Recognizing a loop-rich surface on a Varibaculum oxidoreductase

A surface made largely of loops poses a problem of compensation. Its exposed backbone groups and charged side chains are well served by water, so a binder that covers them must offer other partners while also fitting the nonpolar groups among them. Here a nanobody faces such a site on a Gfo/Idh/MocA family oxidoreductase from Varibaculum, represented by what may be a single domain.

The target sequence is MLKFGLLGAGRIGHVHAKTLAANPDASLEVVFDIRQEAADELAKKYGGRGVTDEKEIWDNPDIDAVIIGSPTPLHVPHIIAAAKSGKAALCEKPVAMETAKVEELREALKGLDPTVMMGFNRRFDP

The starting nanobody is EVQLVESGGGLVQAGGSLRLSCAASGSSSPVYETRWYRQAPGKQRELVASISSDGSTYYVDSVKGRFTISRDNAENTLYLQMNSLKPEDTAVYYCWDRREDNPLKAYWGQGTQVTVSS

Backbone model:
Amino acid sequence: MLKFGLLGAGRIGHVHAKTLAANPDASLEVVFDIRQEAADELAKKYGGRGVTDEKEIWDNPDIDAVIIGSPTPLHVPHIIAAAKSGKAALCEKPVAMETAKVEELREALKGLDPTVMMGFNRRFDP
Amino acid sequence: EVQLVESGGGLVQAGGSLRLSCAASGSSSPVYETRWYRQAPGKQRELVASISSDGSTYYVDSVKGRFTISRDNAENTLYLQMNSLKPEDTAVYYCWDRREDNPLKAYWGQGTQVTVSS
């Protein structure tokens, strides 16, 4: 059983949470959104607990992987946080809109072997 | 299931050295990457050092030149040699392990306490 955190409780977050709920090998443990009610609503529907502080995901050693369903400008920061906290990251495309953000990602991860998967929905489709 | 057991922690005076070990059992799959983390009282768990399957190493700036990560693949054991220890290095040290046969799953040890007195 793989335990997941979800970053983003908007429309894309609901799509990912539904996909996780359909997978018997995965569980949704924590849902982050800056809007408490959005995080809580998604968690009530698909499992886990809603939080408004993403450190609740990063500092939780029981979470194996994160799904990055946040807005595109947050993808690179969230991938870096996942890698440094020892979690795999499953990220929607695009990873970044700017070359400078892609270079920031490469530099922050230099010397680490992060697990980052793109096109998450094909990996976990039932 | 991979199980990780840390050892080698203890009380040491500043300037001293310790060698931490992390014995892994429960898998014959090759290591994808393995790491040391630490958590000081009241602080979040932080990365200290990593070693990848090709032997490449990474260290956070605060430990560069003082700490050395290494791995013995035959004994399935991760090491952290800690020299020139400072009171700021006081923490519970955790090993972390990711295997090639399950690359989304990371394993944690239960931790070993390192205390550096001034």

Numbering is sequential along each chain and follows no antibody scheme. All structures and outcomes are computed, with each verdict resting on a score for the predicted interface and none on an experiment.

In the starting model, the binder's CDR1 and CDR2 meet the target loop from G111 to D113. Its framework lies against target D59, P61 and K84 to G86, while CDR3 reaches strand residues L2 and M117 and the helical F124. Replacements are always in the binder, and each mutant is built on and compared with the best design so far.

The first mutant changes E to K at position 33, in CDR1. The glutamate packs on target D113 and hydrogen bonds to its backbone, with the two negative charges close together. The replacement is predicted to be damaging. Lysine hydrogen bonds to target T115 and the backbone of D113 and P114, but forms no salt bridge, and binder L47 loses its packing on target L112. Reversing the charge is evidently not enough.

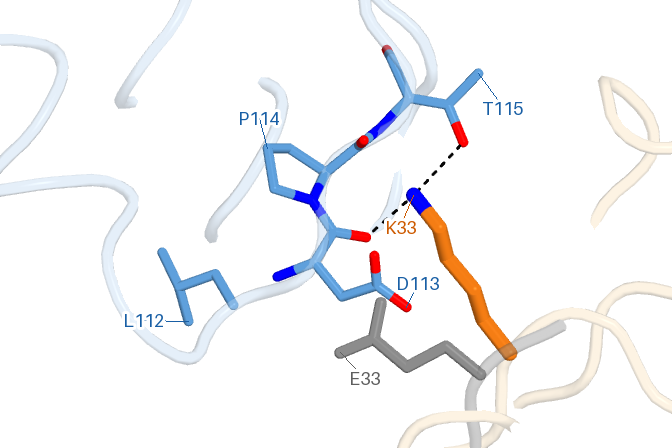
E to K at position 33 beside target D113, P114 and T115, with the old side chain gray, the new one orange and target residues blue. These views use one predicted model apiece and draw its polar contacts as dashes; only those that persist from model to model count as bonds in the text.

Two CDR3 replacements come next, R to L at position 98 and L to G at position 104. The arginine hydrogen bonds to target T115 and the G86 backbone, and the leucine packs on target L2, M117 and F124. This mutant is expected to be a much weaker binder. Its pose shifts, with L98 resting on target A88 and G104 only grazing the nonpolar patch. Either the lost hydrogen bonds or the lost packing could be responsible.

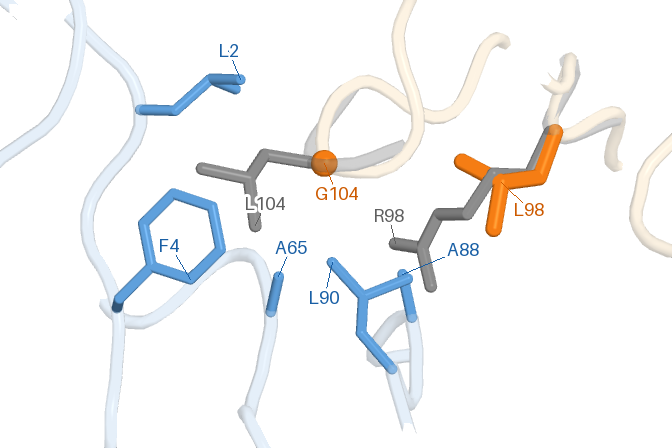
R to L at position 98 and L to G at position 104 near target L2, A88 and L90, with the old binder laid onto the new pose.

Another mutant pairs S to Y at position 53, a CDR2 residue that just brushes target D113, with L to K at position 104, on the nonpolar patch. It is far inferior by the score, and the model cannot place it reliably. Burying a charge among hydrophobic residues is a plausible cost, although the tyrosine may contribute.

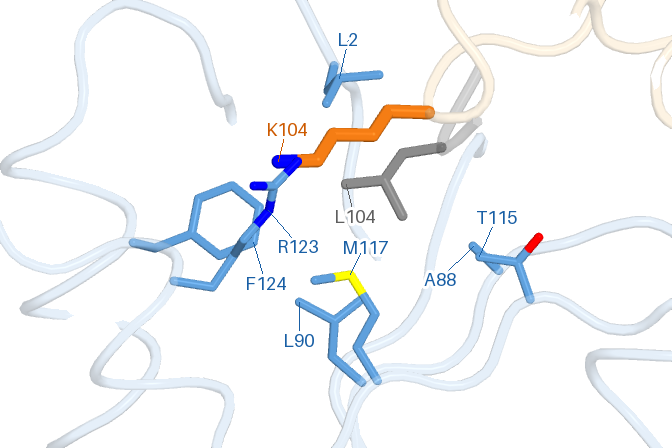
L to K at position 104 near target L2, M117 and F124, with the mutant laid onto the earlier pose.

The glutamate beside target D113 is next changed from E to H at position 33. This is predicted to be advantageous, and the mutant becomes the best design so far. Histidine packs on D113 and hydrogen bonds to it, probably easing the repulsion. Binder R35, S50 and S53 gain hydrogen bonds along the same target loop, though L47, R98 and W108 give up contacts.

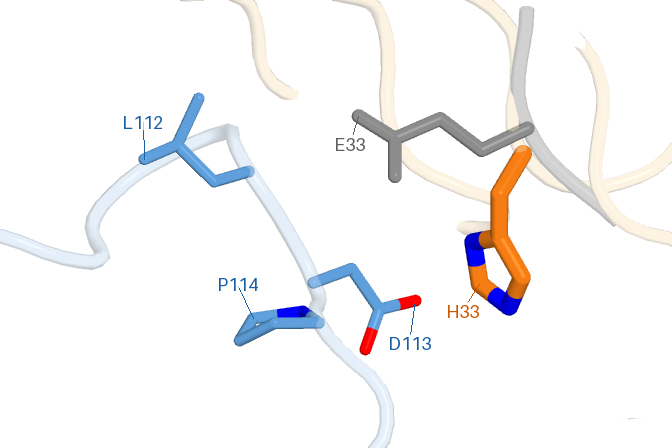
E to H at position 33 beside target L112, D113 and P114.

In CDR3, P to L at position 103 replaces a residue whose backbone hydrogen bonds to target T115. The change is predicted to be tolerated, with no clear gain, and is not kept. Leucine preserves the backbone bond, and contacts gained by binder W108 may offset those lost by H33 and R98.

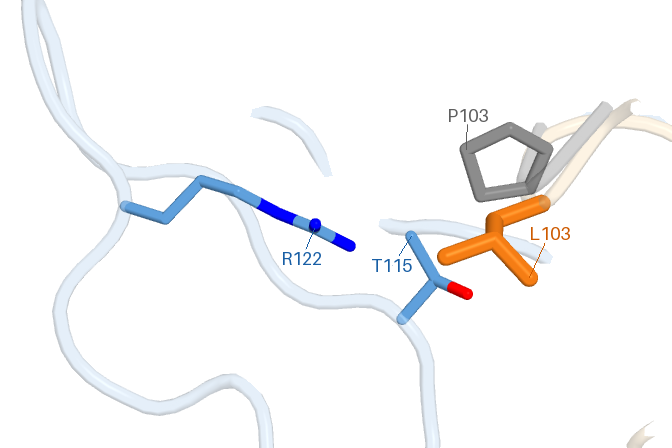
P to L at position 103 near target T115 and R122.

The next mutant combines S to L at position 50 and Y to W at position 58, both in CDR2. The serine hydrogen bonds to the backbone of target G111, and the tyrosine packs on G111 and L112. The result is a much poorer predicted binder. Both new side chains pack on L112, but the serine's bond is gone, as is that from binder S53 to target D113. Together the larger residues may crowd the loop.

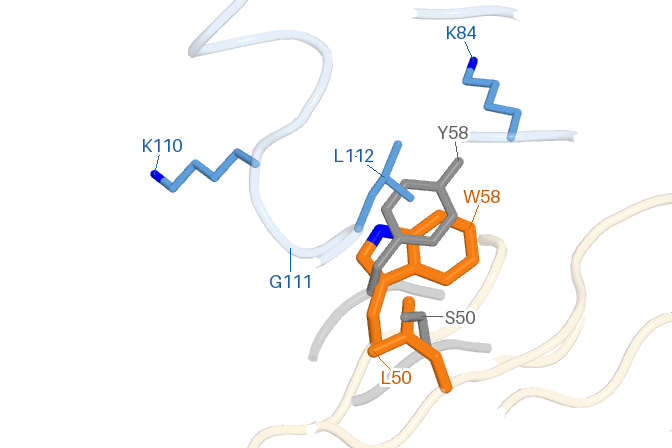
S to L at position 50 and Y to W at position 58 near target K110, G111 and L112.

Y to K at position 32, in CDR1, is then combined with P to L at position 103. The tyrosine by now has no consistent target contact, and the proline has its backbone bond to target T115. The pair is superior by the score, and both replacements are carried forward. L103 keeps the bond, while K32 makes only glancing contact with target D113. Since the leucine alone made little difference, the lysine probably matters, perhaps through attraction to the aspartate.

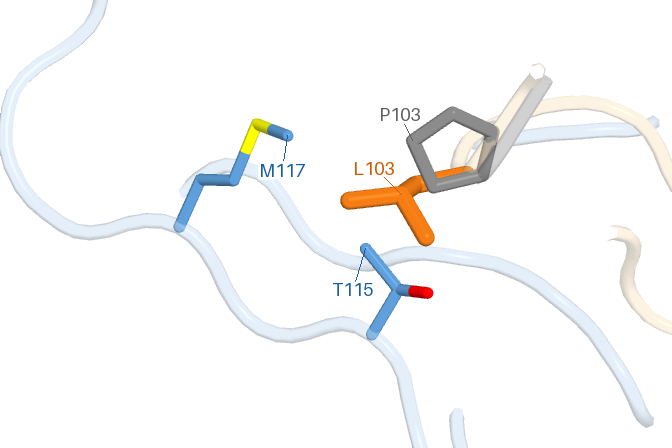
P to L at position 103 near target T115 and M117.

N to M at position 102 alters a CDR3 residue that scarcely reaches target L2. The effect is predicted to be neutral, and asparagine stays. Methionine finds no lasting contact, which suggests that this position lies outside the working interface.

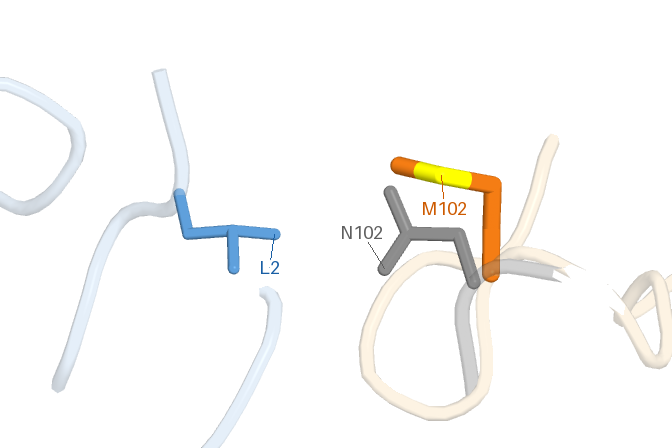
N to M at position 102 near target L2.

S to N at position 53 replaces a serine that now hydrogen bonds to target D113. The mutant is about level by the score and is set aside. Asparagine makes no stable contact, but binder K32 forms a salt bridge with D113, possibly making up the loss.

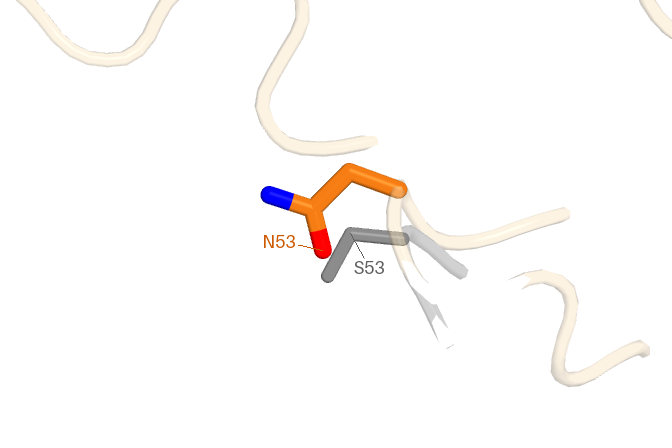
S to N at position 53, with the old binder laid onto the new pose and no target residue close enough to draw.

H to E at position 33 restores the starting residue, at a stage when the histidine no longer holds a regular target contact. The mutant is expected to be a stronger binder and becomes the best design so far. Glutamate again packs on target D113 and bonds to its backbone. Binder K32 forms a salt bridge with D113, and L47 and W108 regain their packing, while R35 and S50 each lose a hydrogen bond. The neighboring lysine probably offsets the repulsion between the acids, which would explain why the preference at position 33 has reversed.

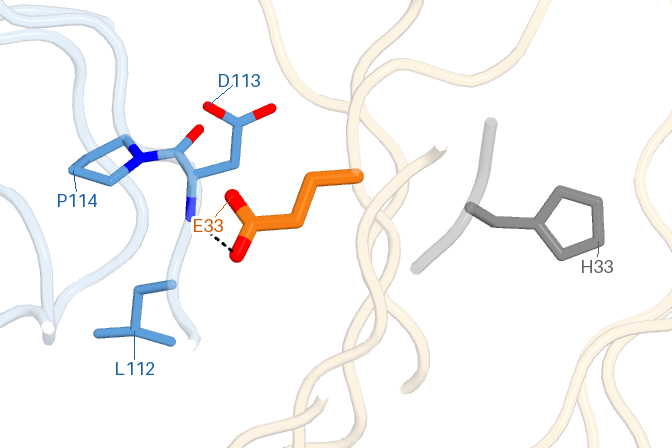
H to E at position 33 beside target L112, D113 and P114, with the old binder laid onto the new pose.

E to Y at position 33 is then tried with S to R at position 56. The glutamate holds the backbone of target D113, whereas the CDR2 serine lightly touches G111. The combination is expected to hurt considerably. Tyrosine packs on D113 without the hydrogen bond, and R56 forms a salt bridge with it as K32 loses its own. The new ion pair thus seems only to displace an existing one, though the two replacements cannot be judged separately.

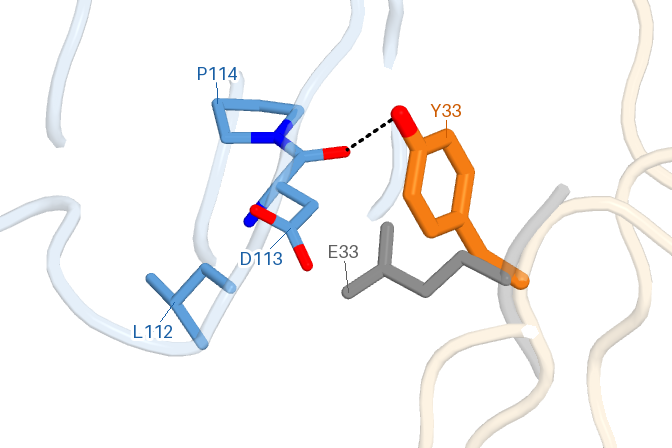
E to Y at position 33 beside target L112, D113 and P114.

L to F at position 104 enlarges the side chain that packs on target L2, M117 and F124. It is predicted to be severely damaging. Phenylalanine keeps these partners and adds L90, yet the backbone bond from binder L103 to target T115 disappears, as does the bond from binder E33 to the D113 backbone. The ring may be too bulky to sit here without displacing its neighbors.

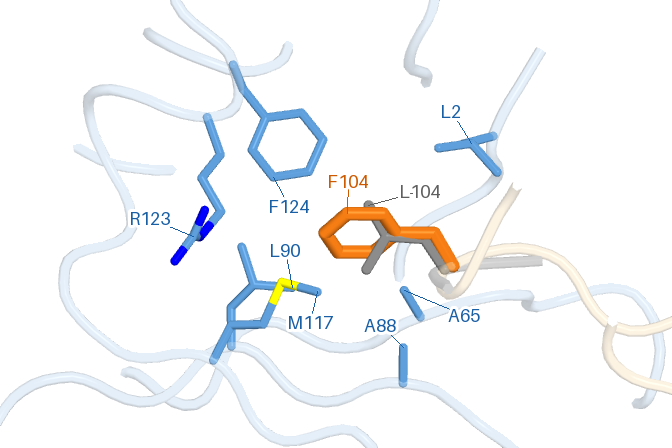
L to F at position 104 among target L2, L90, M117 and F124.

A further mutant joins R to G at position 35 with L to F at position 104. The CDR1 arginine hydrogen bonds to the backbone of target A83, and the leucine covers the nonpolar patch. This is a far poorer predicted binder, with no dependable pose. Because phenylalanine is already costly alone, the result says little about the arginine.

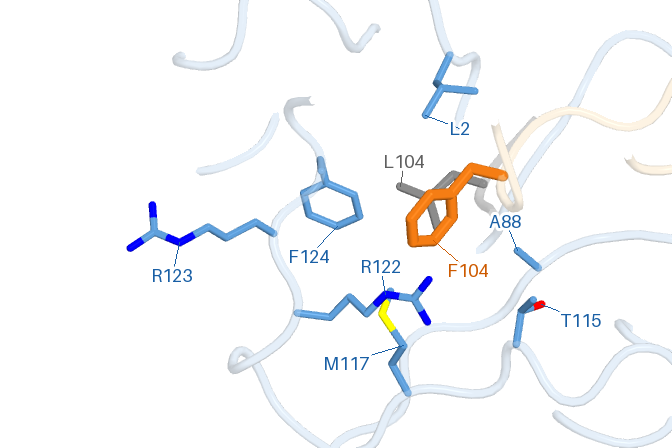
L to F at position 104 near target L2, M117 and F124.

R to G at position 35 is also made alone, removing the side chain that reaches the target A83 backbone. A much weaker binder is expected, and again no pose is convincing. The arginine likely anchors the nanobody, although glycine could also loosen the binder's own strand.

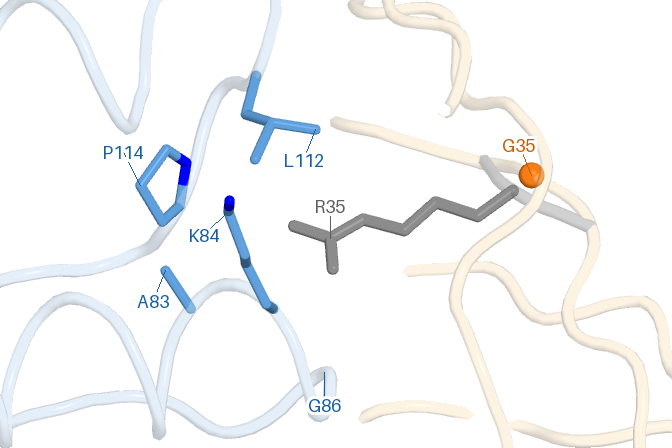
R to G at position 35 near target A83, K84 and G86, with the mutant laid onto the earlier pose.

Y to E at position 58 comes together with L to H at position 103. The tyrosine lies on target G111 and L112, and the leucine's backbone bonds to T115. The mutant is inferior by the score. Glutamate packs on target K110 and G111 but leaves L112, and histidine loses the backbone bond. Either loss could account for the decline.

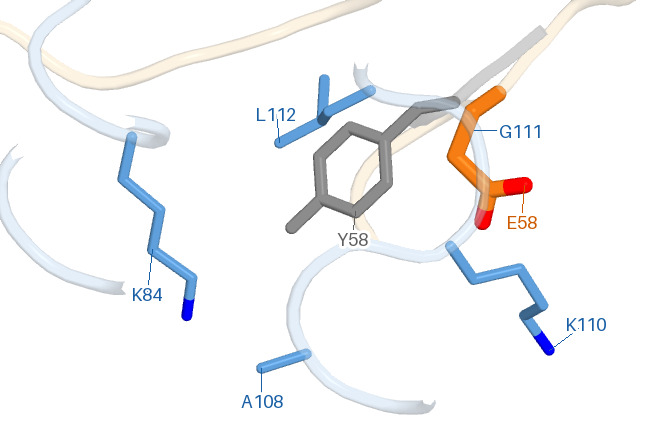
Y to E at position 58 near target K110, G111 and L112.

L to G at position 103 removes the side chain from the residue bonded to target T115. This is expected to hurt. Glycine keeps no steady target contact, although binder L104 gains packing on target A88. Since proline and leucine both support the backbone bond, extra flexibility is a likely cause.

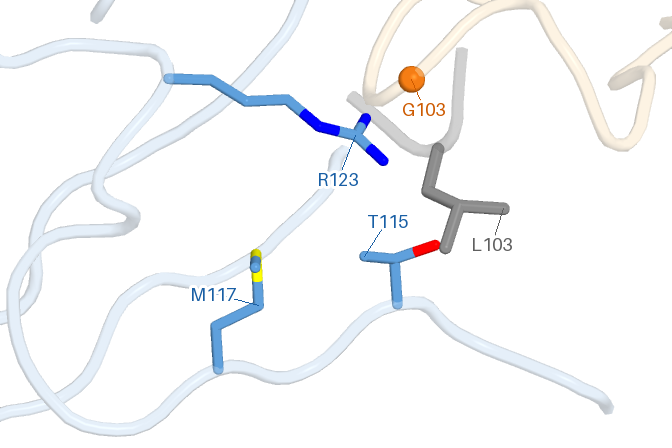
L to G at position 103 near target T115, M117 and R123.

The best design overall is the one in which glutamate returns to position 33. It differs from the start only by Y to K at position 32 and P to L at position 103, yet it is a far better predicted binder, with a confidently modelled interface.

Its sequence is EVQLVESGGGLVQAGGSLRLSCAASGSSSPVKETRWYRQAPGKQRELVASISSDGSTYYVDSVKGRFTISRDNAENTLYLQMNSLKPEDTAVYYCWDRREDNLLKAYWGQGTQVTVSS

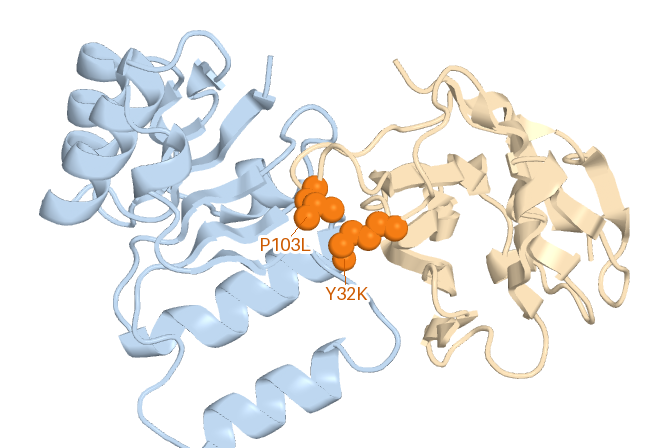
The final complex, with the target pale blue, the binder pale orange and the side chains that differ from the start as orange spheres.

The predictions favor a binder that satisfies this target's exposed backbone and fits its nonpolar patch closely. Binder R35 bonds to the target backbone at A83, Y37 and W96 do so around G86, and leucine at position 104 covers target L2, M117 and F124. At target D113, lysine at position 32 supplies the countercharge while glutamate at position 33 holds the backbone. Position 103 does well with leucine, which preserves its backbone bond to target T115. Binder R98 on target T115, K105 on D64, L47 and Y58 on L112, and Q44, R45 and W108 around D59 and P61 complete the interface, though none is tested alone.

The predictions argue against glycine at position 35 or 103, phenylalanine at position 104 and lysine at position 33. Less certainly, because the evidence comes from paired replacements, they also disfavor glycine or a charge at position 104 and added bulk in CDR2.